# Reading the interface between a nanobody and a macro domain

The target is a macro domain-containing protein, shown here as what may be a single domain of it: MISERITVVEGDITKQHVDAIVNAANTTLLGGGGVDGAIHRAAGRGLLEECRTLGGCATGQAKITKGHNLPAKWVIHTVGPVWQGGGRREDELLASCYRASLELAVKNGVRTIAFPAISTGVYGFPFERATAIAVREVKQFLEETPSLEKVVFVCFGKDAYTCYSGNI

The starting binder is a nanobody (VHH) of 113 residues: EVQLVESGGGVVQPGGSLRLSCVASRIISGLQGMAWYRQTPGNQRDWLATILLGGETYYADSVKGRFTVSRDNAKNTVYLQMNSLRPEDTALYYCRDNEYDYWGQGTLVTVSS

Structure prediction before any mutation:
């Protein structure tokens, strides 16, 4: 039942037809490289203008904006930890990104949400460790929250797809 | 194909200093998050330091205050300045491009009296 509400796809998060997509942002919320850059480019300049009004976002937290030119209605911006060897509560901060994003999603009537990998690129979080946290947190949240119909993990590349799929 | 090449390793006495370099041998996009790791025989690689494109730096407790990571973006190079070296710093030192999970071949540092 829970596993039927989780989908793993290889693809481009900016093209997902869901109520919300999650952006792996930095603490300024003012754009960056990777998925953050792709989301800003696809959404258009209005996203940056709205993000300027938010005053940044602390690591482990999330904030919400409209989707602007994206197919998704909302963008939920979350800031994952930079990997520091595991002794700076990185696991808990990453878990908080998923929980905070999902809570914001439900508060705003979101029924379908897509996540990229968080912290596993530039920020260096070990990929398999981060994937296990992501899947665990999403499963726990879905057990508690009937209104959330589907969570999509959007993967870049086959290795990521295989790792996520193995954890479902 | 992208190669990362570490250099600057060698033998040094306790208390000494070395500067390691990591050069991307081909043009690559990013270098957005570069890290240094080290490995002793029979052990996993230990994370030491990370530097982001914007200049933000992060250090493991074991090296904080003794090691400094820096970058020269024009040369596609990241450095690890190692001061106050100790025998337990003896290891093979690797650089990593976090975004693409590229690793160099490593450069050996030996700290012995």
């Amino acid at each position: 039942m829970i596993s039927e509400r989780i989908t793993v796809v290889e693809g481009d998060i900016t093209k997902q037809h869901v109520d919300a997509i999650v952006n792996a942002a930095n603490t300024t919320l003012l754009g960056g490289g990777g998925v953050d850059g792709a989301i800003h480019r696809a959404a258009g300049r209005g996203l940056l203008e709205e993000c300027r009004t938010l005053g940044g976002c602390a690591t482990g937290q999330a904030k919400i904006t409209k989707g602007h030119n994206l197919p998704a209605k909302w963008v939920i911006h979350t800031v994952g930890p930079v990997w520091q060897g595991g002794g700076r509560r990185e696991d808990e901060l990453l878990a908080s990104c998923y929980r905070a994003s999902l809570e914001l999603a439900v508060k705003n009537g979101v029924r379908t949400i897509a996540f990229p990998a968080i912290s596993t690129g530039v920020y260096g979080f070990p990929f398999e460790r981060a994937t296990a946290i992501a899947v665990r947190e999403v499963k726990q949240f879905l057990e508690e929250t009937p209104s959330l119909e589907k969570v999509v993990f959007v993967c870049f590349g086959k290795d990521a797809y295989t790792c996520y799929s193995g954890n479902i | 194909e992208v190669q990362l090449v570490e250099s600057g390793g060698g033998v040094v006495q306790p208390g000494g200093s070395l500067r390691l370099s990591c050069v991307a041998s081909r043009i690559i996009s990013g270098l957005q998050g570069m890290a240094w790791y080290r490995q002793t025989p029979g052990n996993q690689r230990d994370w030491l330091a990370t530097i982001l494109l914007g200049g933000e730096t992060y250090y493991a407790d074991s090296v904080k205050g003794r090691f400094t990571v820096s970058r020269d973006n024009a040369k596609n190079t990241v450095y690890l300045q190692m001061n106050s070296l100790r025998p337990e710093d003896t290891a093979l030192y690797y650089c990593r491009d976090n975004e693409y999970d590229y690793w160099g071949q490593g450069t050996l540092v030996t700290v012995s009296s």

Residues are numbered sequentially along each chain, with no antibody numbering scheme. All structures and binding changes described here come from computational prediction, and none is an experimental observation.

The site consists of loops on the target. One stretch carries V82, W83, Q84, G85 and R88, and the other runs from T120 to G124. At the first, the nanobody's framework residue W47 lies against W83, Q84 and G85, while Y58 in CDR2 meets V82 and Q84. Framework D61 forms a salt bridge with the target's R88, and the binder's K64 brings a like charge close to that same arginine.

At the second stretch, the binder's Q32 in CDR1 and N98 and E99 in CDR3 gather around the target's V122. N98 also hydrogen-bonds to the V122 backbone and touches G124.

Each variant adds a mutation to the working design, meaning the best design so far, and is compared with it. The starting nanobody is the first working design.

## 1. T50->V

T50->V, when placed in the working design, shifts predicted binding in a strongly unfavorable direction. The binder's T50, in CDR2, only grazes the target's W83. Valine grazes V82 instead, and the nanobody settles into a different pose.

The two side chains are nearly the same size, but valine has a methyl group where threonine has a hydroxyl. That hydroxyl may help maintain the local structure that positions the binder, although such faint contacts cannot establish the cause. T50 stays.

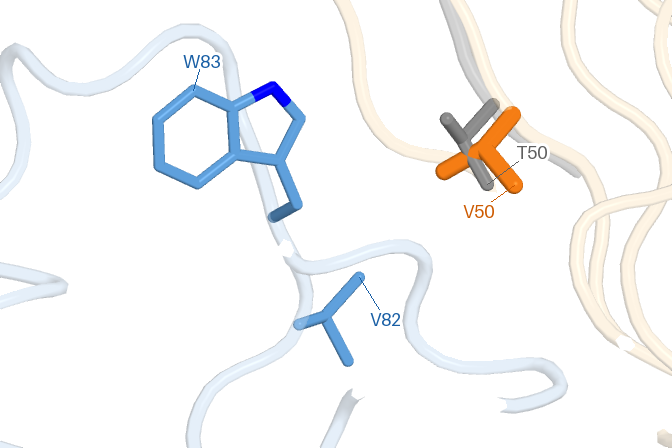
T50->V is shown near the target's V82 and W83, with the old side chain in gray, the new one in orange and target residues in blue. The close-ups each come from a single predicted structure, whose polar contacts are dashed; a bond that most other predictions lack is treated as absent in the text.

## 2. Y58->K

The binder with Y58->K is expected to bind much less avidly than the working design. Tyrosine at this CDR2 position rests against the target's V82 and Q84, whereas with lysine the model finds no reliable placement for the nanobody.

A flexible, positively charged chain is probably a poor substitute for a broad ring lying against a valine and a glutamine. The mutation is dropped.

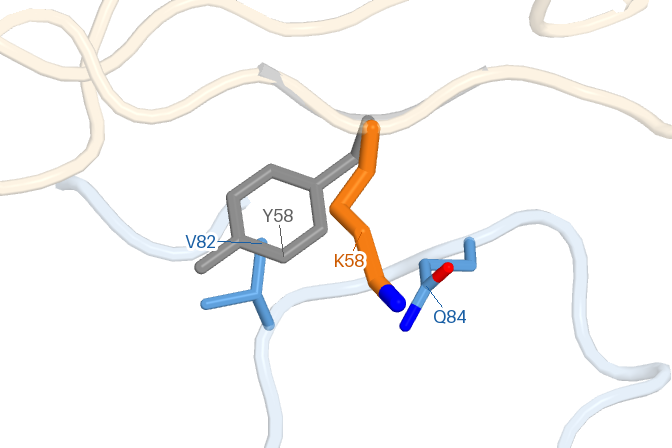
Y58->K is shown with the target's V82 and Q84, with the variant overlaid on the earlier design's pose.

## 3. Y58->V

The Y58->V variant's predicted engagement with the target fades sharply. Valine still reaches the target's V82 and Q84, just as tyrosine does, so the identity of the neighbors does not explain the loss.

Touching the same residues need not mean covering them equally well. Valine is uncharged but short, and it plausibly offers too little surface. The working design keeps Y58.

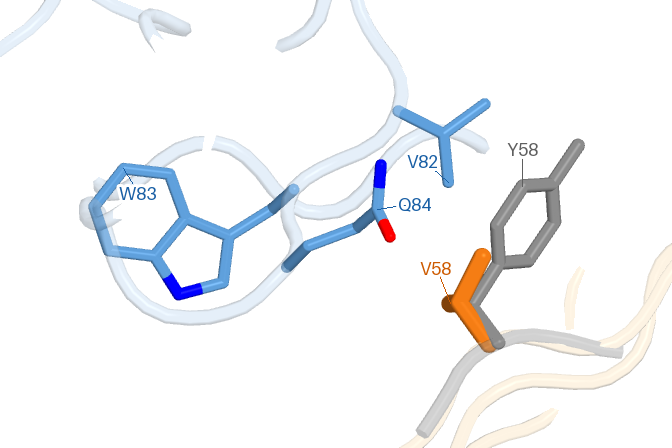
Y58->V is shown beside the target's V82, W83 and Q84.

## 4. Y58->L

For Y58->L, the prediction is a large reduction in binding. Leucine preserves the contacts with the target's V82 and Q84, and elsewhere the binder's R96 gains a hydrogen bond to the target's G124 backbone. Neither is enough to rescue the variant.

With lysine, valine and leucine all faring badly, the likely requirement is something particular to tyrosine, such as its flat ring or its hydroxyl. Hydrophobicity alone does not seem to suffice, and Y58 remains.

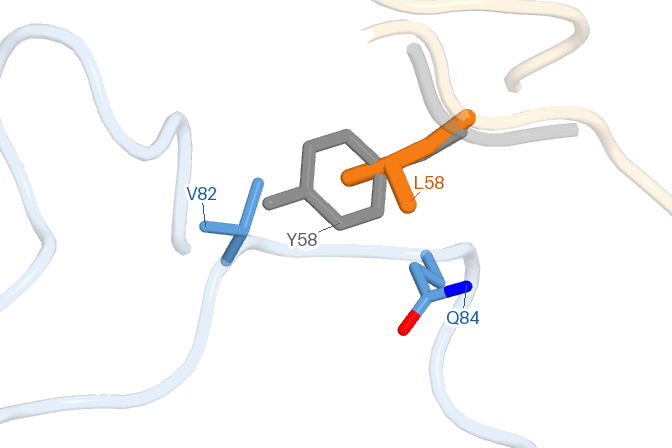
Y58->L is shown next to the target's V82 and Q84.

## 5. G33->S

The expected effect of G33->S on affinity is highly detrimental. The binder's G33, in CDR1, makes only glancing contact with the target's V122. Serine presses against that valine and hydrogen-bonds to its backbone.

The cost appears in neighboring binder residues: Q32 loses its contact with V122, and N98 loses both its contact and its hydrogen bond there. Even a small side chain seems to crowd them out, which shows why a new bond must be weighed against what it displaces. Glycine is retained.

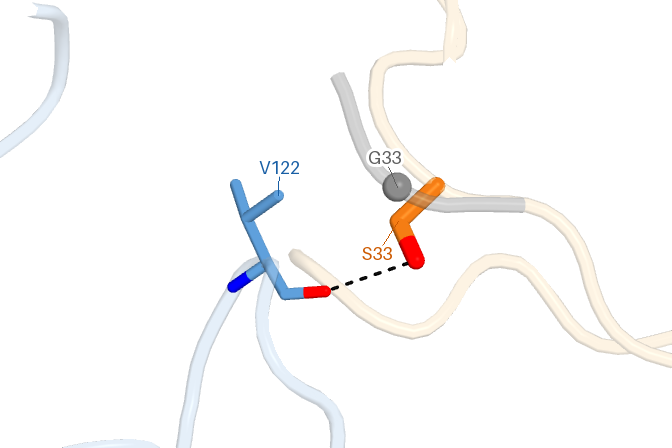
G33->S is shown beside the target's V122.

## 6. G33->D

Introducing G33->D into the working design shifts computed binding steeply downward. Glycine's light touch on the target's V122 gives way to a complex whose arrangement cannot be predicted with confidence.

Aspartate is larger than serine and would put a negative charge beside a nonpolar side chain. Crowding could account for both results, with the charge perhaps an added burden here. The mutation is not kept.

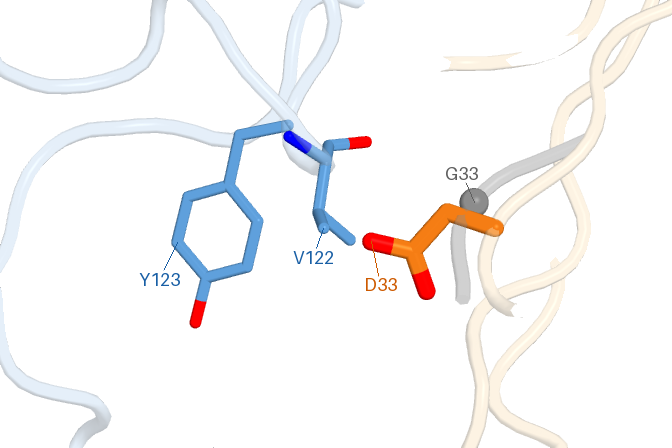
G33->D is superimposed on the earlier design's pose, with the target's V122 and Y123 drawn.

## 7. R96->Y

With R96->Y, the binder is predicted to hold the target far less avidly than the working design does. The binder's R96, in CDR3, just brushes the target's G124, yet the tyrosine variant has no dependable bound pose.

So light a contact does not explain so large an effect. Arginine's flexible reach and hydrogen-bond donors may suit the exposed backbone of a glycine better than a rigid ring does, or it may support CDR3 itself. R96 stays.

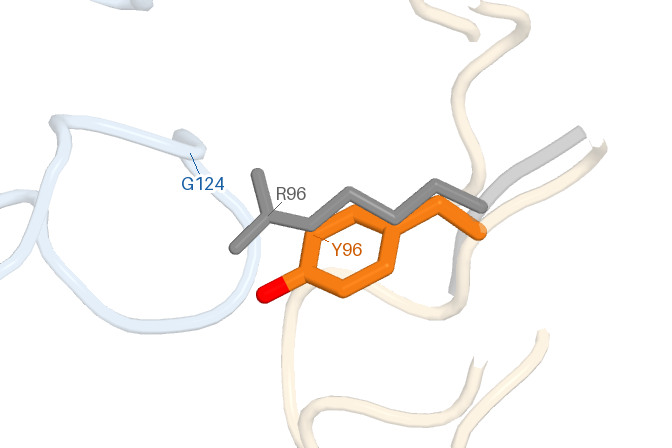
R96->Y is shown near the target's G124.

## 8. L52->V

The L52->V variant's engagement with the target likely weakens a great deal. The binder's L52, in CDR2, lightly touches the target's V82, V122 and Y123, spanning both stretches of the site. Valine sits more firmly against V122 but gives up the others.

Leucine's shape may fit this junction in a way that the shorter valine, which branches closer to the backbone, cannot reproduce. The working design is unchanged.

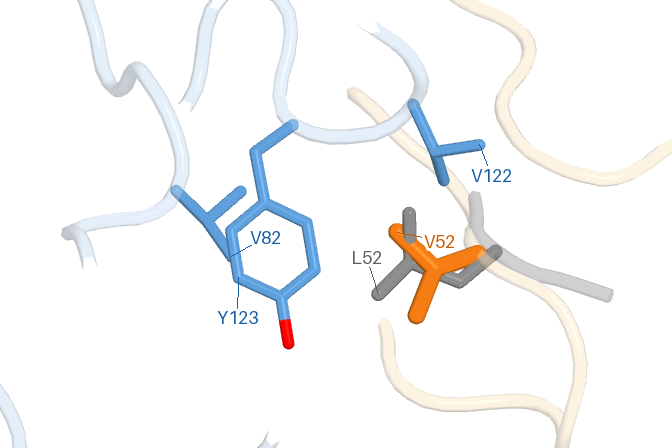
L52->V is shown among the target's V82, V122 and Y123.

## 9. G33->L

For G33->L, the model calls a severe drop in binding. Where glycine skims the target's V122, leucine leaves the nanobody without a convincing pose.

A nonpolar side chain might seem a natural partner for valine, but polar, charged and nonpolar replacements have now all done poorly. The simplest inference is that this position has no room for a side chain, or needs a backbone shape that glycine adopts most easily. G33 is kept.

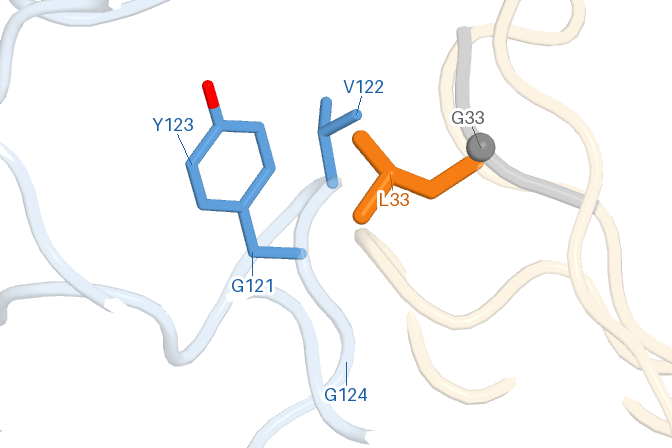
G33->L is laid over the earlier design's pose, alongside the target's G121, V122, Y123 and G124.

## 10. Q32->E

The expected effect of Q32->E on affinity is beneficial. Glutamate at this CDR1 position lies against the target's V122 just as glutamine does. The new contact is elsewhere, where the binder's R96 hydrogen-bonds to the target's G124 backbone.

The mutation keeps the side chain's shape and adds a negative charge, which forms no salt bridge with the target. It may act indirectly by helping to position R96. The same hydrogen bond appears in the much poorer Y58->L variant, however, so it is no guarantee of a gain. E32 joins the working design.

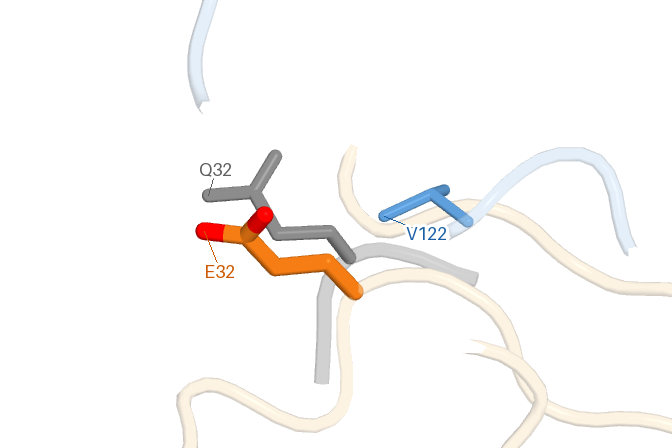
Q32->E is shown next to the target's V122.

## 11. E99->L

E99->L, added to the working design that now carries E32, shifts predicted binding favorably. Glutamate at this CDR3 position contacts the target's V122, and leucine extends that contact to G121. The binder's L52 also settles against the target's Y123.

Glycine and valine offer a carboxylate no opposite charge, so a hydrophobic side chain probably covers them at a lower cost in lost hydration. The firmer L52 contact may contribute too. L99 is carried forward with E32.

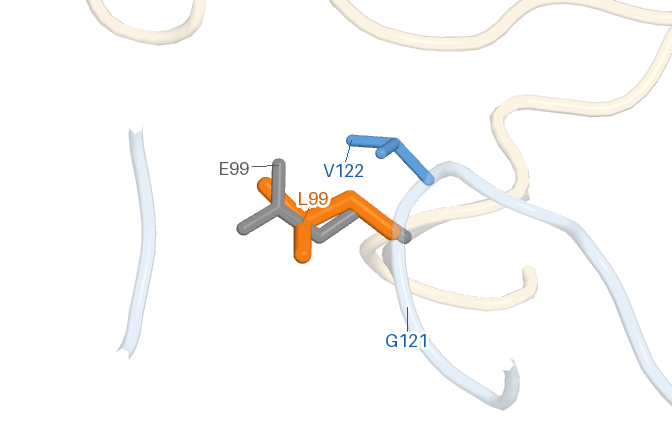
E99->L is shown with the target's G121 and V122.

## 12. L52->M

The binder with L52->M should, by the model's estimate, bind much less avidly than the working design. Leucine now rests against the target's Y123, and methionine keeps that contact while also engaging V82 and V122.

The broader contact does not explain the loss. Since both the shorter valine and the longer, more flexible methionine do badly, leucine's particular shape may matter more than how many neighbors it reaches. L52 remains.

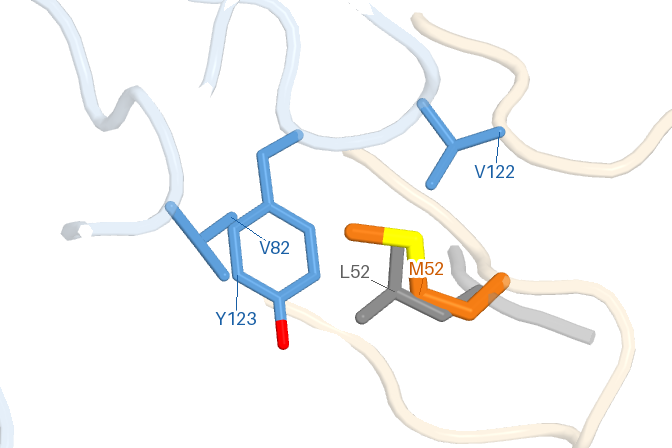
L52->M is shown amid the target's V82, V122 and Y123.

## 13. S29->G

The S29->G variant's predicted engagement with the target remains about steady. Neither serine nor glycine at this CDR1 position makes lasting contact with the target.

Removing the side chain can make a loop more flexible, but that appears to matter little here. With no clear gain, S29 stays.

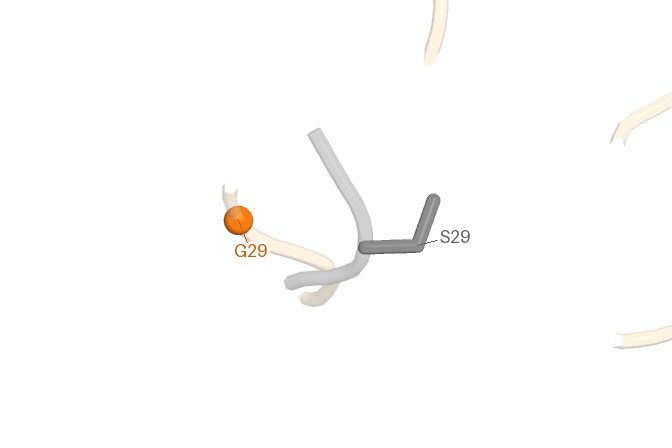
S29->G is shown with no target residue near enough to be drawn.

## 14. I28->T

For I28->T, the prediction is essentially no change in binding. This CDR1 residue has no consistent contact with the target as either isoleucine or threonine.

The mutation makes a branched side chain smaller and more polar, which is probably tolerated because it lies outside the interface. The working design keeps I28.

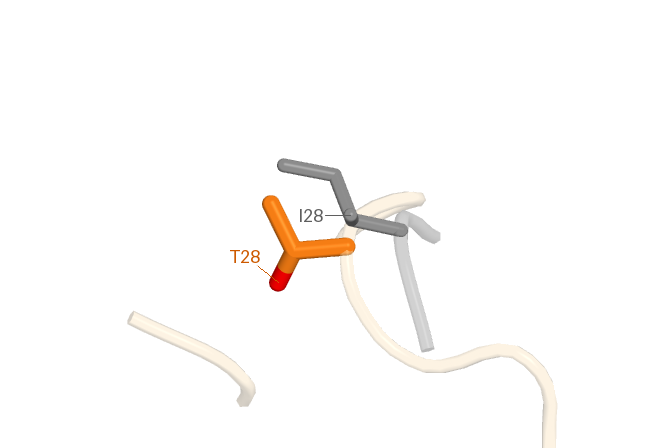
I28->T is shown without target residues, as none lies close by.

## 15. D101->N

The expected effect of D101->N on affinity is detrimental. Neither aspartate nor asparagine at this CDR3 position touches the target persistently, so direct contacts do not account for the decline.

Asparagine keeps the shape but removes the charge, which may help organize the loop that presents the binder's R96, N98 and L99. D101 is retained.

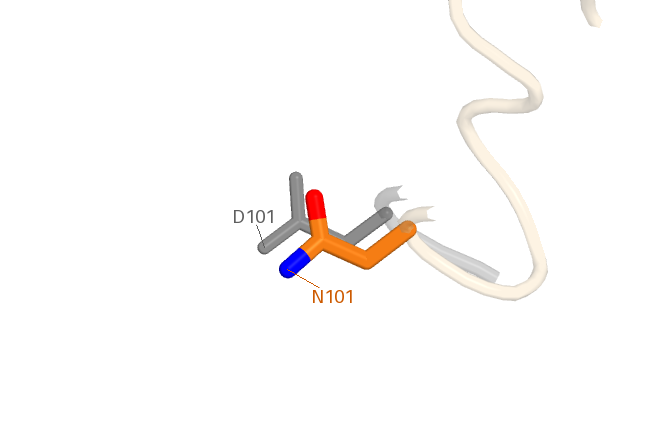
D101->N is shown with no target residue within drawing range.

## What the target wants

The best design overall combines Q32->E and E99->L. It is predicted to bind better than the starting nanobody, and its interface is modelled with confidence. Its sequence is: EVQLVESGGGVVQPGGSLRLSCVASRIISGLEGMAWYRQTPGNQRDWLATILLGGETYYADSVKGRFTVSRDNAKNTVYLQMNSLRPEDTALYYCRDNLYDYWGQGTLVTVSS

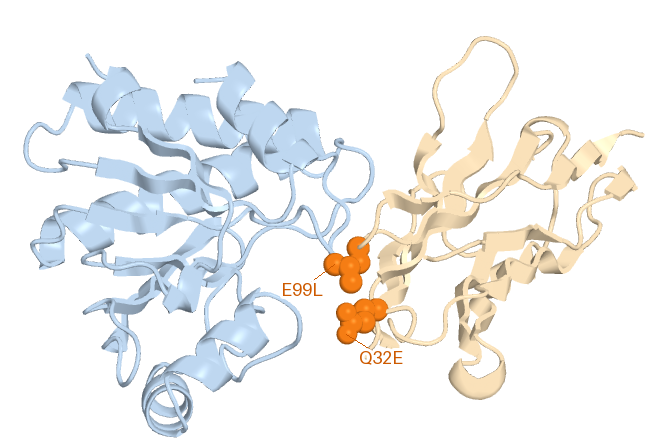
The whole final complex is shown with the target in pale blue, the binder in pale orange and the side chains that differ from the start as orange spheres.

Along the target's V82 to R88 stretch, the predictions favor tyrosine at binder position 58 over lysine or an aliphatic residue, and threonine at 50 over valine. The binder's W47 supplies aromatic surface against W83, Q84 and G85, and D61 supplies an acidic partner for R88, although neither is varied here.

Around the target's G121 to G124, they favor nonpolar cover combined with hydrogen bonds to the backbone. On the binder, that means leucine at 99 against G121 and V122, leucine at 52 against Y123, and glutamate at 32 beside V122, with N98 and R96 bonding to the backbones of V122 and G124, respectively.

The predictions argue against adding a side chain at binder position 33, exchanging L52 for a shorter or longer one, replacing R96 with tyrosine, or neutralizing D101. Positions 28 and 29 tolerate the mutations tried but gain nothing from them. Throughout, the predictions favor added contact only where the existing fit is preserved.